# Shaping a nanobody against thioredoxin

The target is bacterial thioredoxin: MVHHDKGIAEVTGSDFDQVVLASKVPVLVDFWAEWCGPCRMVHPILEQIAGKYEGKVLVAKVDVDGSGNHQLAKKYGVRSIPALFLIKDGQVVDEWVGYDDNMGETLAAAIEKAIAEK

The starting nanobody, numbered sequentially like the target: QVQLQESGGGLVQAGGSLRLSCAASGSISDIDKFGWYRQAPGKEREQVAGIFLMDFTYYADSVKGRFTISRDNDTVYLQMNSLKPEDTAVYYCAASRKSHYGFSFEPPYWGQGTQVTVSS

Backbone model:
């Protein structure tokens, strides 16, 4: 069972395929860790996105410090966190590394594009 | 039982570079997290960069693209390029062992700090 935190799905290496790759809507995935200050700054932005696009986008986070999640992060070539991926129909369509103040606008634009495309 | 010793600080002109080093010693075989923090006068200490399991890094927005953290065995480095007067601070190396969920985000091990001063 996938646990949600304020509209954000908590995903692990064991359920990533079912939750993210098999999703019928685009998925915004955030690779993060508790000890990463910039990662924690991203979370309020993700909460707003999850609310704004409820039912149209799934927002998910993967704690790279969690058991079995390190291998998942490496599979996606993650070297710096936070690392975010927009996945549609099982394929990465956009990616971002690091936090910046305009991130909310940047992510929303990419999500709007992904929702509009078939 | 963990000692962290910083070096490489100093005075540099804006636009210049410095490389900080942090040598870890003592009971360190299970240290898996290192970070650099800085504190400017009158400000709270802030996280600048970190490295986890030698692979994963993170950076404060104010330094990304200019600073690079790296680790070689028991020594952690912070390469600081394109330095600005705003980077002036005491820089601290910090370290942590793998922890249980629910522990404080602050690392338990700290160096004494090294001063970085960037003149305009």
């Amino acid at each position: 069972m996938v646990h949600h935190d304020k509209g954000i799905a908590e995903v692990t290496g064991s359920d990533f395929d079912q939750v993210v790759l098999a999703s019928k809507v685009p998925v915004l995935v955030d690779f993060w860790a508790e000890w990463c200050g910039p990662c924690r700054m991203v979370h309020p932005i993700l909460e707003q996105i999850a609310g704004k696009y409820e039912g149209k986008v799934l927002v998910a986070k993967v704690d790279v410090d969690g058991s079995g999640n390190h291998q998942l992060a490496k599979k996606y070539g993650v070297r710096s966190i936070p690392a975010l991926f927009l996945i549609k129909d099982g394929q990465v369509v956009d990616e971002w590394v690091g936090y910046d103040d305009n991130m909310g606008e940047t992510l929303a634009a990419a999500i709007e594009k992904a929702i509009a495309e078939k | 039982q963990v000692q962290l010793q910083e070096s490489g600080g100093g005075l540099v002109q804006a636009g210049g570079s410095l490389r900080l080093s942090c040598a870890a010693s003592g009971s360190i075989s299970d240290i898996d997290k290192f970070g650099w923090y800085r504190q400017a006068p009158g400000k709270e200490r802030e996280q600048v960069a970190g490295i986890f399991l030698m692979d994963f890094t993170y950076y404060a927005d104010s330094v990304k693209g200019r600073f690079t953290i790296s680790r070689d065995n028991d020594t952690v480095y912070l390469q600081m390029n394109s330095l600005k007067p705003e980077d002036t601070a005491v820089y601290y190396c910090a370290a942590s062992r793998k922890s249980h969920y629910g522990f404080s985000f602050e690392p338990p091990y700290w160096g004494q700090g090294t001063q970085v001063t960037v003149s305009s």

All structures and effects on binding here are computed predictions, not measurements.

## The CDR3 loop

Binder Pro107 has no steady target contact. Is the Pro107Phe variant's predicted binding stronger or weaker? Weaker, so the starting design remains the parent, the best design so far. The variant has no reliable pose, and the contacts do not explain why.

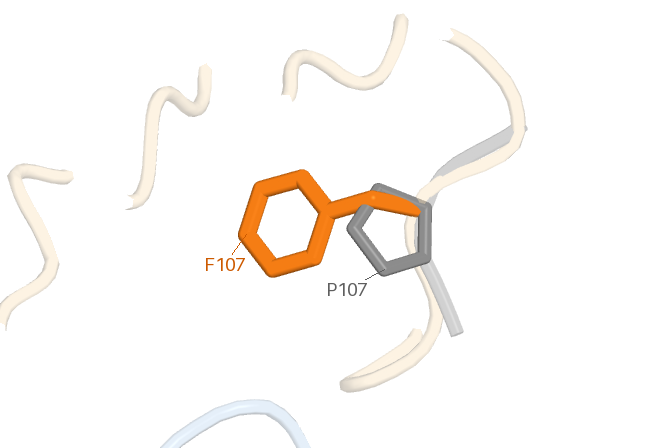
Pro107Phe on the parent's pose, with the old side chain gray, the new orange, and no target residue (otherwise blue) close enough to draw. Here and below, any dashes link polar atoms that lie close in one sampled model; the description keeps to bonds found in a majority of the models.

Binder Lys98 also lacks a lasting contact. Does Lys98Leu make a weaker predicted binder? Yes, and it is dropped. No dependable pose emerges, and no lost contact accounts for that.

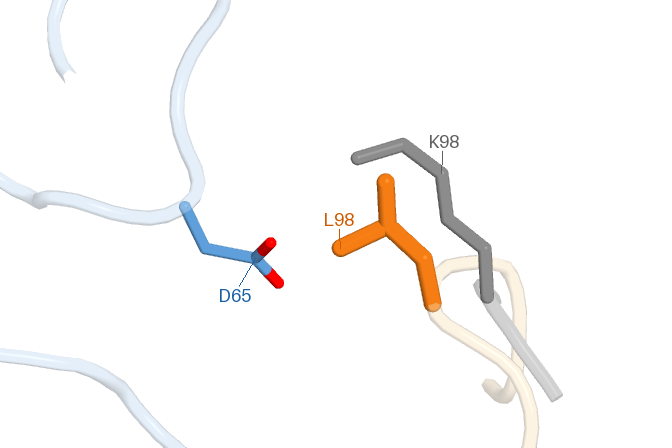
Lys98Leu on the parent's pose, with target Asp65.

Binder Phe103 makes no consistent contact either. How does Phe103Arg affect the modelled bound state? It is stabilised, and this variant becomes the parent. Arginine forms no steady contact, so any benefit is probably indirect, perhaps because a charged side chain suits solvent better.

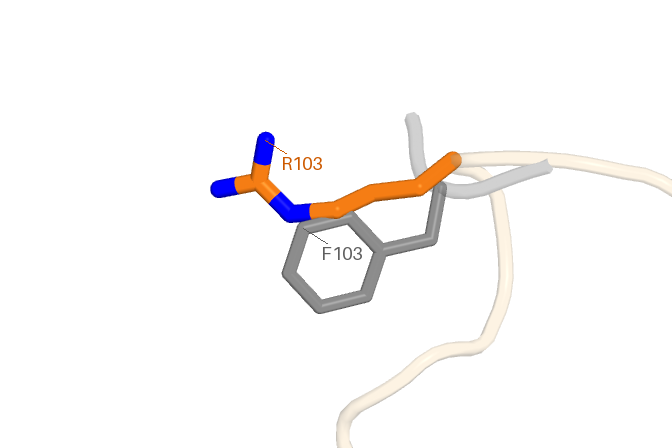
Phe103Arg, with no target residue close enough to draw.

## CDR2 and CDR1 across the target's face

Binder Phe56 rests against target His70, Ala73, Lys74, Val78 and Arg79, while binder Tyr59 grazes Pro38 and Ser80. With Phe56Met and Tyr59Ser together, would predicted binding suffer? No, it holds about steady, and the parent stays. Methionine meets target Val64, His70, Val78 and Ile81, and serine brushes Pro38. Binder Phe52 gains target His70, while binder Thr57 loses its backbone hydrogen bond to Ser80. Methionine's long, nonpolar chain plausibly stands in for the ring.

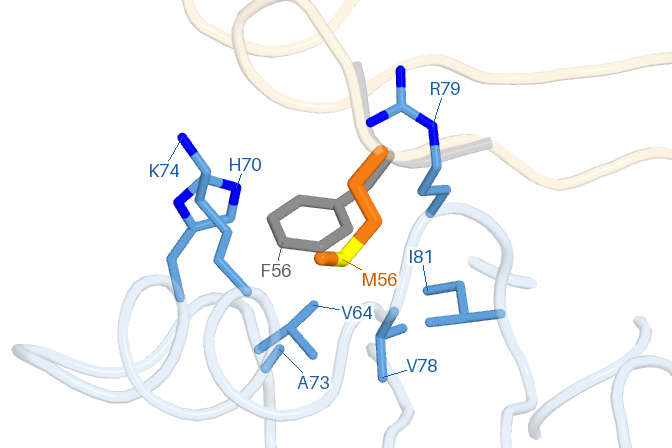
Phe56Met, with target Val64, His70, Ala73, Lys74, Val78, Arg79 and Ile81.

In CDR1, Asp32 lies near the like charge of target Asp65. Might Asp32Tyr be expected to bind more poorly? Yes, far more poorly, and it is discarded. The variant finds no convincing pose. Removing repulsion ought to help, so the ring may be too bulky here.

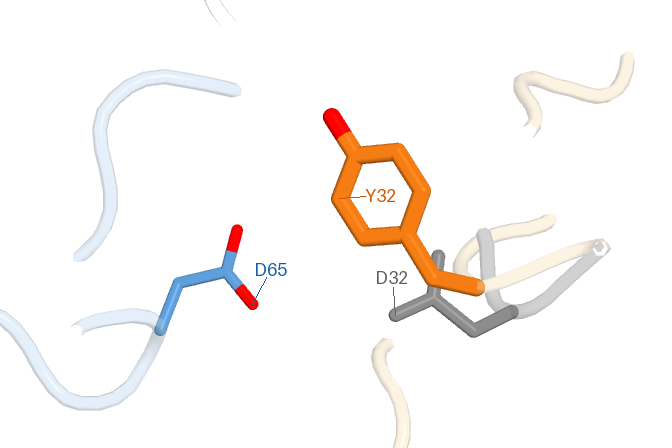
Asp32Tyr on the parent's pose, with target Asp65.

Binder Tyr59 only skims target Pro38 and Ser80. True or false: Tyr59Asp favors predicted binding. False; it disfavors binding and is not kept. Aspartate still skims Pro38, but hydrogen bonds vanish from binder Thr57's backbone to target Ser80 and from binder Lys64 to target Tyr99's backbone. Since serine was tolerated in the paired trial, the negative charge may be at fault.

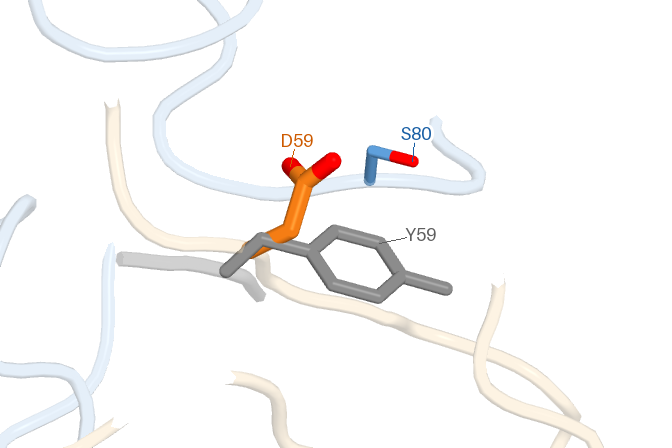
Tyr59Asp, with target Ser80.

Binder Tyr58 lies against target Trp35, Cys36 and Ile81. Is Tyr58Glu predicted to bind more strongly or more weakly? Much more weakly, so the parent stands. No reliable pose remains, probably because burying a charge among these nonpolar residues is costly.

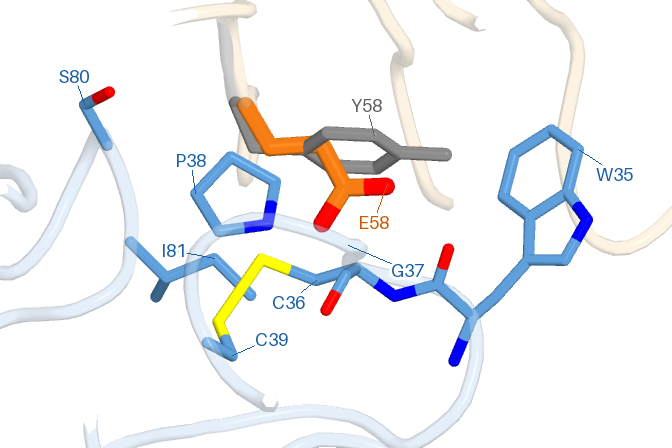
Tyr58Glu on the parent's pose, with target Trp35 through Cys39, Ser80 and Ile81.

Binder Phe56 covers target His70, Ala73, Lys74, Val78 and Arg79. Does Phe56Asn weaken predicted binding? Yes, greatly, and it is set aside. The complex cannot be placed with confidence. A short, polar amide presumably covers this patch poorly.

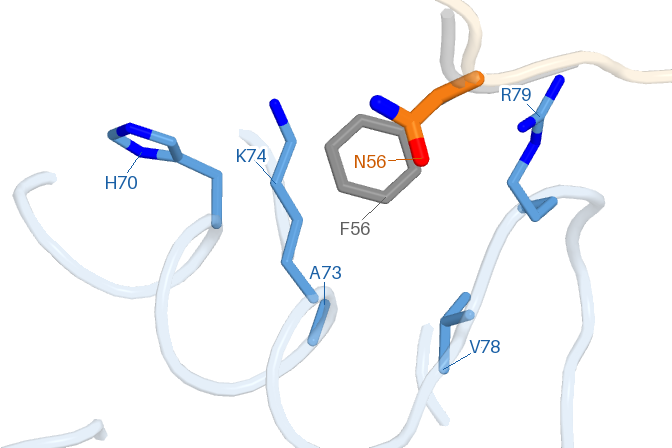
Phe56Asn on the parent's pose, with target His70, Ala73, Lys74, Val78 and Arg79.

Binder Lys33 leans on target Trp35 and forms a salt bridge with Asp65. What does Lys33Val do to the modelled bound state? It is strongly destabilised, and lysine stays. The variant has no dependable pose. Valine lacks the charge and probably the reach to lie along the tryptophan, and either loss could matter.

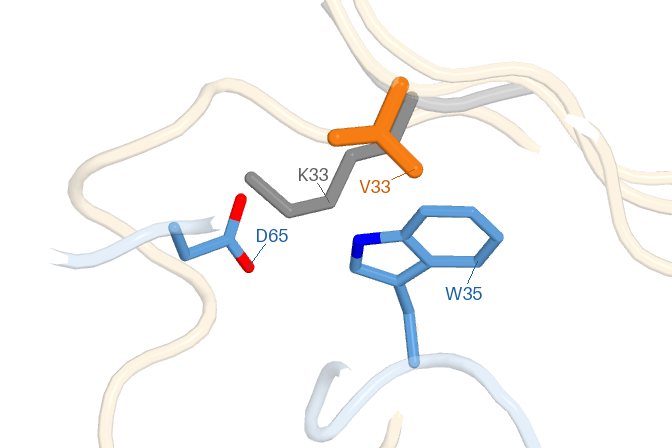
Lys33Val, with target Trp35 and Asp65.

Binder Phe56 still spans the patch around target His70 and Val78. With Phe56Ser, would predicted binding suffer? Yes, severely, and the parent is unchanged. Again there is no trustworthy pose, which suggests that this position needs a sizeable nonpolar surface.

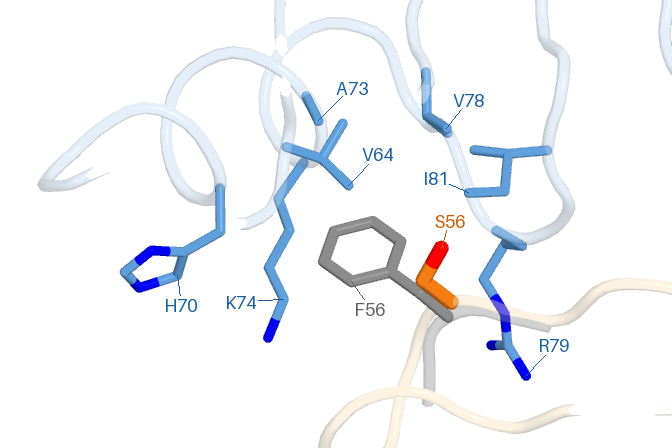
Phe56Ser on the parent's pose, with target Val64, His70, Ala73, Lys74, Val78, Arg79 and Ile81.

## Around target Trp35

Binder Tyr58 contacts target Trp35, Cys36 and Ile81. Might Tyr58Ala be expected to bind more poorly? No, it should bind better, and it becomes the parent. Alanine keeps Cys36 and Ile81. Binder Phe52 trades target Val64 for Cys36, binder Phe56 picks up Val64, and binder Ser96 reaches Trp35. A small nonpolar group seems to let its neighbours settle in, without the charge that glutamate brings.

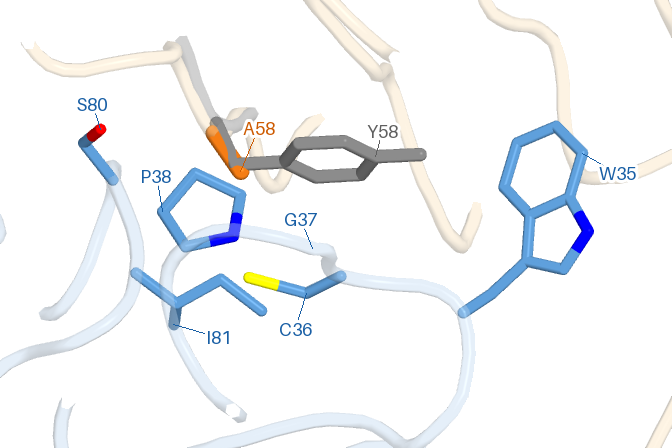
Tyr58Ala, with target Trp35, Cys36, Gly37, Pro38, Ser80 and Ile81.

Binder Gly35, in CDR1, has no regular target contact. True or false: Gly35Trp favors predicted binding. False; it strongly disfavors binding and is dropped. The new ring meets target Trp35 and hydrogen-bonds to its backbone, and binder Phe52 gains Asp65. However, Phe52 loses target Cys36, and binder Ser96 and Pro107 lose Trp35. The added bulk probably crowds out a better fit.

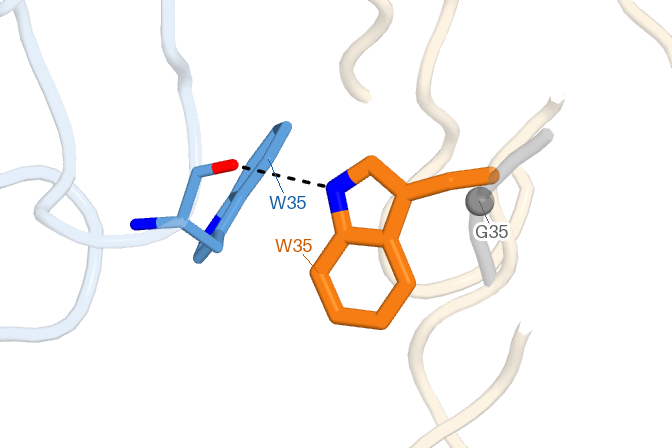
Binder Gly35Trp, with target Trp35.

Binder Phe52 sits against target Trp35, Cys36 and Ile81. Is the Phe52Asn variant's predicted binding stronger or weaker? Stronger, making it the new parent. Asparagine keeps Trp35 and hydrogen-bonds to target Asp65, and the pose shifts. Binder Met54 gains target His70, Phe56 gains Trp35, and Thr57 adds a hydrogen bond to Arg79's backbone.

Binder Asp32 no longer sits near target Asp65, while the salt bridges from binder Lys33 to Asp65 and binder Asp55 to Lys74 disappear. A neutral partner for Asp65 and less repulsion may outweigh those losses.

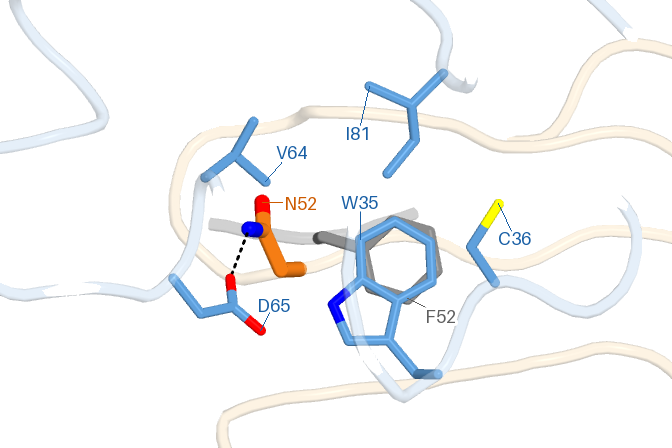
Phe52Asn, with target Trp35, Cys36, Val64, Asp65 and Ile81.

Binder Asp32 now has no steady contact, while Phe105 in CDR3 presses on target Glu34 and Trp35. Do Asp32Tyr and Phe105Gly together make a weaker predicted binder? Yes, much weaker, and neither is kept. Tyrosine just brushes target Trp35 and Asp65, and glycine holds no contact. Losing the ring plausibly hurts, but Asp32Tyr was damaging alone in an earlier parent, so the blame cannot be apportioned.

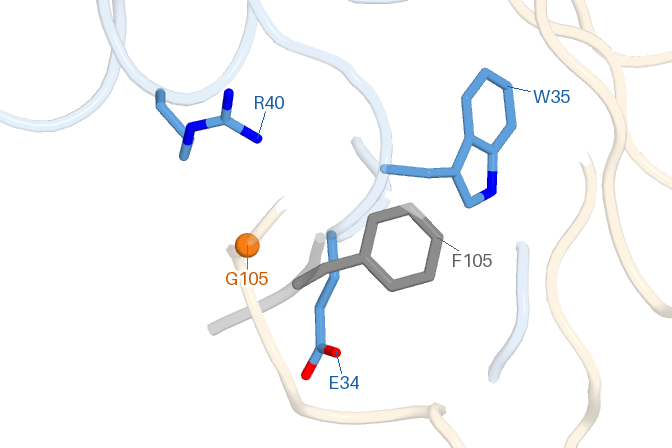
Phe105Gly, with target Glu34, Trp35 and Arg40.

## The CDR2 edge and its surroundings

Binder Phe56 now contacts target Trp35, Val64, His70, Ala73, Val78 and Arg79. Binder Thr57 pairs backbone to backbone with Arg79 and Ile81, and also hydrogen-bonds to Ser80 and Arg79's backbone. How do Phe56Leu and Thr57Leu together affect the modelled bound state? It is greatly destabilised, so the parent stays.

Leu56 reaches target Ile81 but gives up Trp35, His70 and Ala73, and binder Ala58 loses Ile81. Leu57 retains the backbone pairing and a backbone bond to Ser80, but has no hydroxyl to offer. Thinner packing, lost side-chain bonds or both could be responsible.

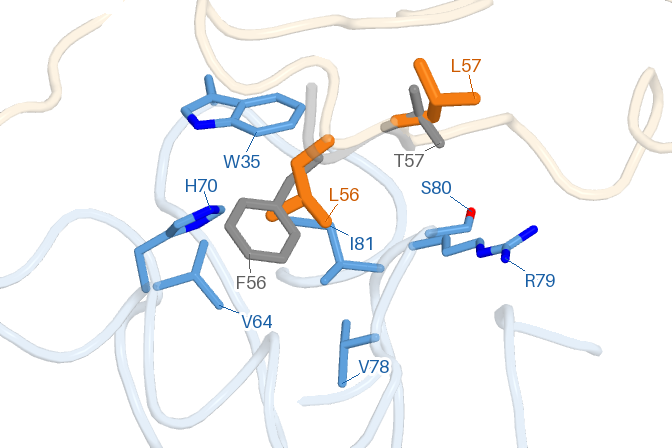
Phe56Leu and Thr57Leu, with target Trp35, Val64, His70, Val78, Arg79, Ser80 and Ile81.

Binder Gly50 lightly touches target Trp35. With Gly50Ser, would predicted binding suffer? Yes, badly, and glycine is retained. No credible pose is found, perhaps because even a small side chain takes room that the tryptophan needs.

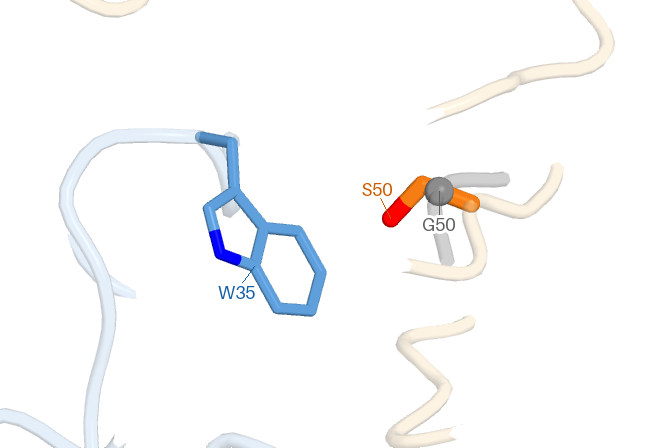
Gly50Ser on the parent's pose, with target Trp35.

Binder Asp55 grazes target Arg79, and Pro107 in CDR3 has no steady contact. Might Asp55Gly with Pro107Phe be expected to bind more poorly? No, it should bind better, and both are carried forward. Glycine still grazes Arg79, while phenylalanine settles against target Trp35. That packing may help, but Pro107Phe alone scores worse in the starting design, so any benefit seems to depend on Asp55Gly or the intervening substitutions.

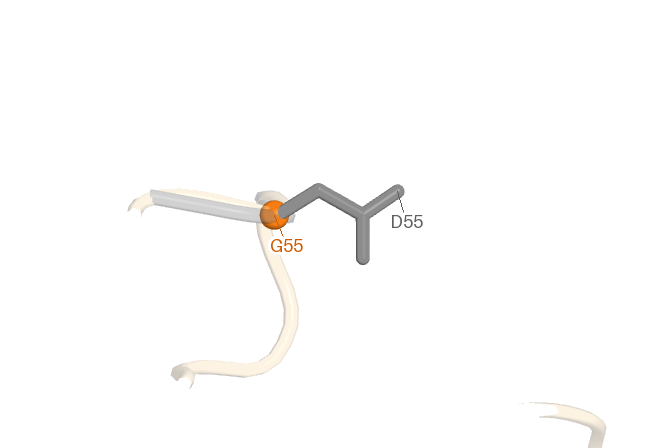
Asp55Gly, with no target residue close enough to draw.

## What thioredoxin wants from a binder

The best design carries Phe52Asn, Asp55Gly, Tyr58Ala, Phe103Arg and Pro107Phe. It has a confidently modelled interface and is predicted to bind far better than the start.

Its sequence is: QVQLQESGGGLVQAGGSLRLSCAASGSISDIDKFGWYRQAPGKEREQVAGINLMGFTAYADSVKGRFTISRDNDTVYLQMNSLKPEDTAVYYCAASRKSHYGRSFEFPYWGQGTQVTVSS

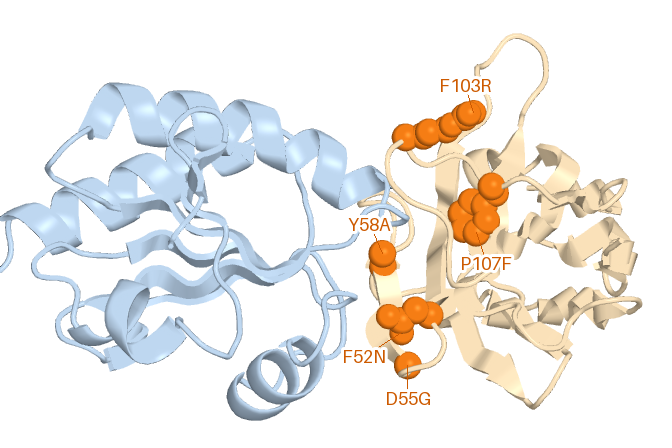
The final complex, with the target pale blue, the binder pale orange and the substituted side chains as orange spheres.

The predictions favor surrounding target Trp35 without crowding it. Binder Lys33, Asn52, Phe56, Ala58, Phe105 and Phe107 all touch it, while glycines at binder positions 35 and 50 appear to leave it room.

Position 56 favors a large nonpolar side chain, phenylalanine or possibly methionine, over target Val64, His70 and Val78. Position 58 favors a small nonpolar one against Cys36 and Ile81, and position 52 a neutral hydrogen-bonding partner for Asp65. Binder Thr57 holds target Arg79, Ser80 and Ile81 through backbone and side-chain hydrogen bonds. Framework Gln47 bonds to the backbone of target Trp35 and Gly37, and framework Asp61 rests on Tyr99 and Asp100, though neither is varied here.

In the binder, the predictions disfavor acidic residues at 58 and 59, small polar ones at 56, tyrosine at 32, valine at 33, leucine at 98 and added bulk at 35 or 50.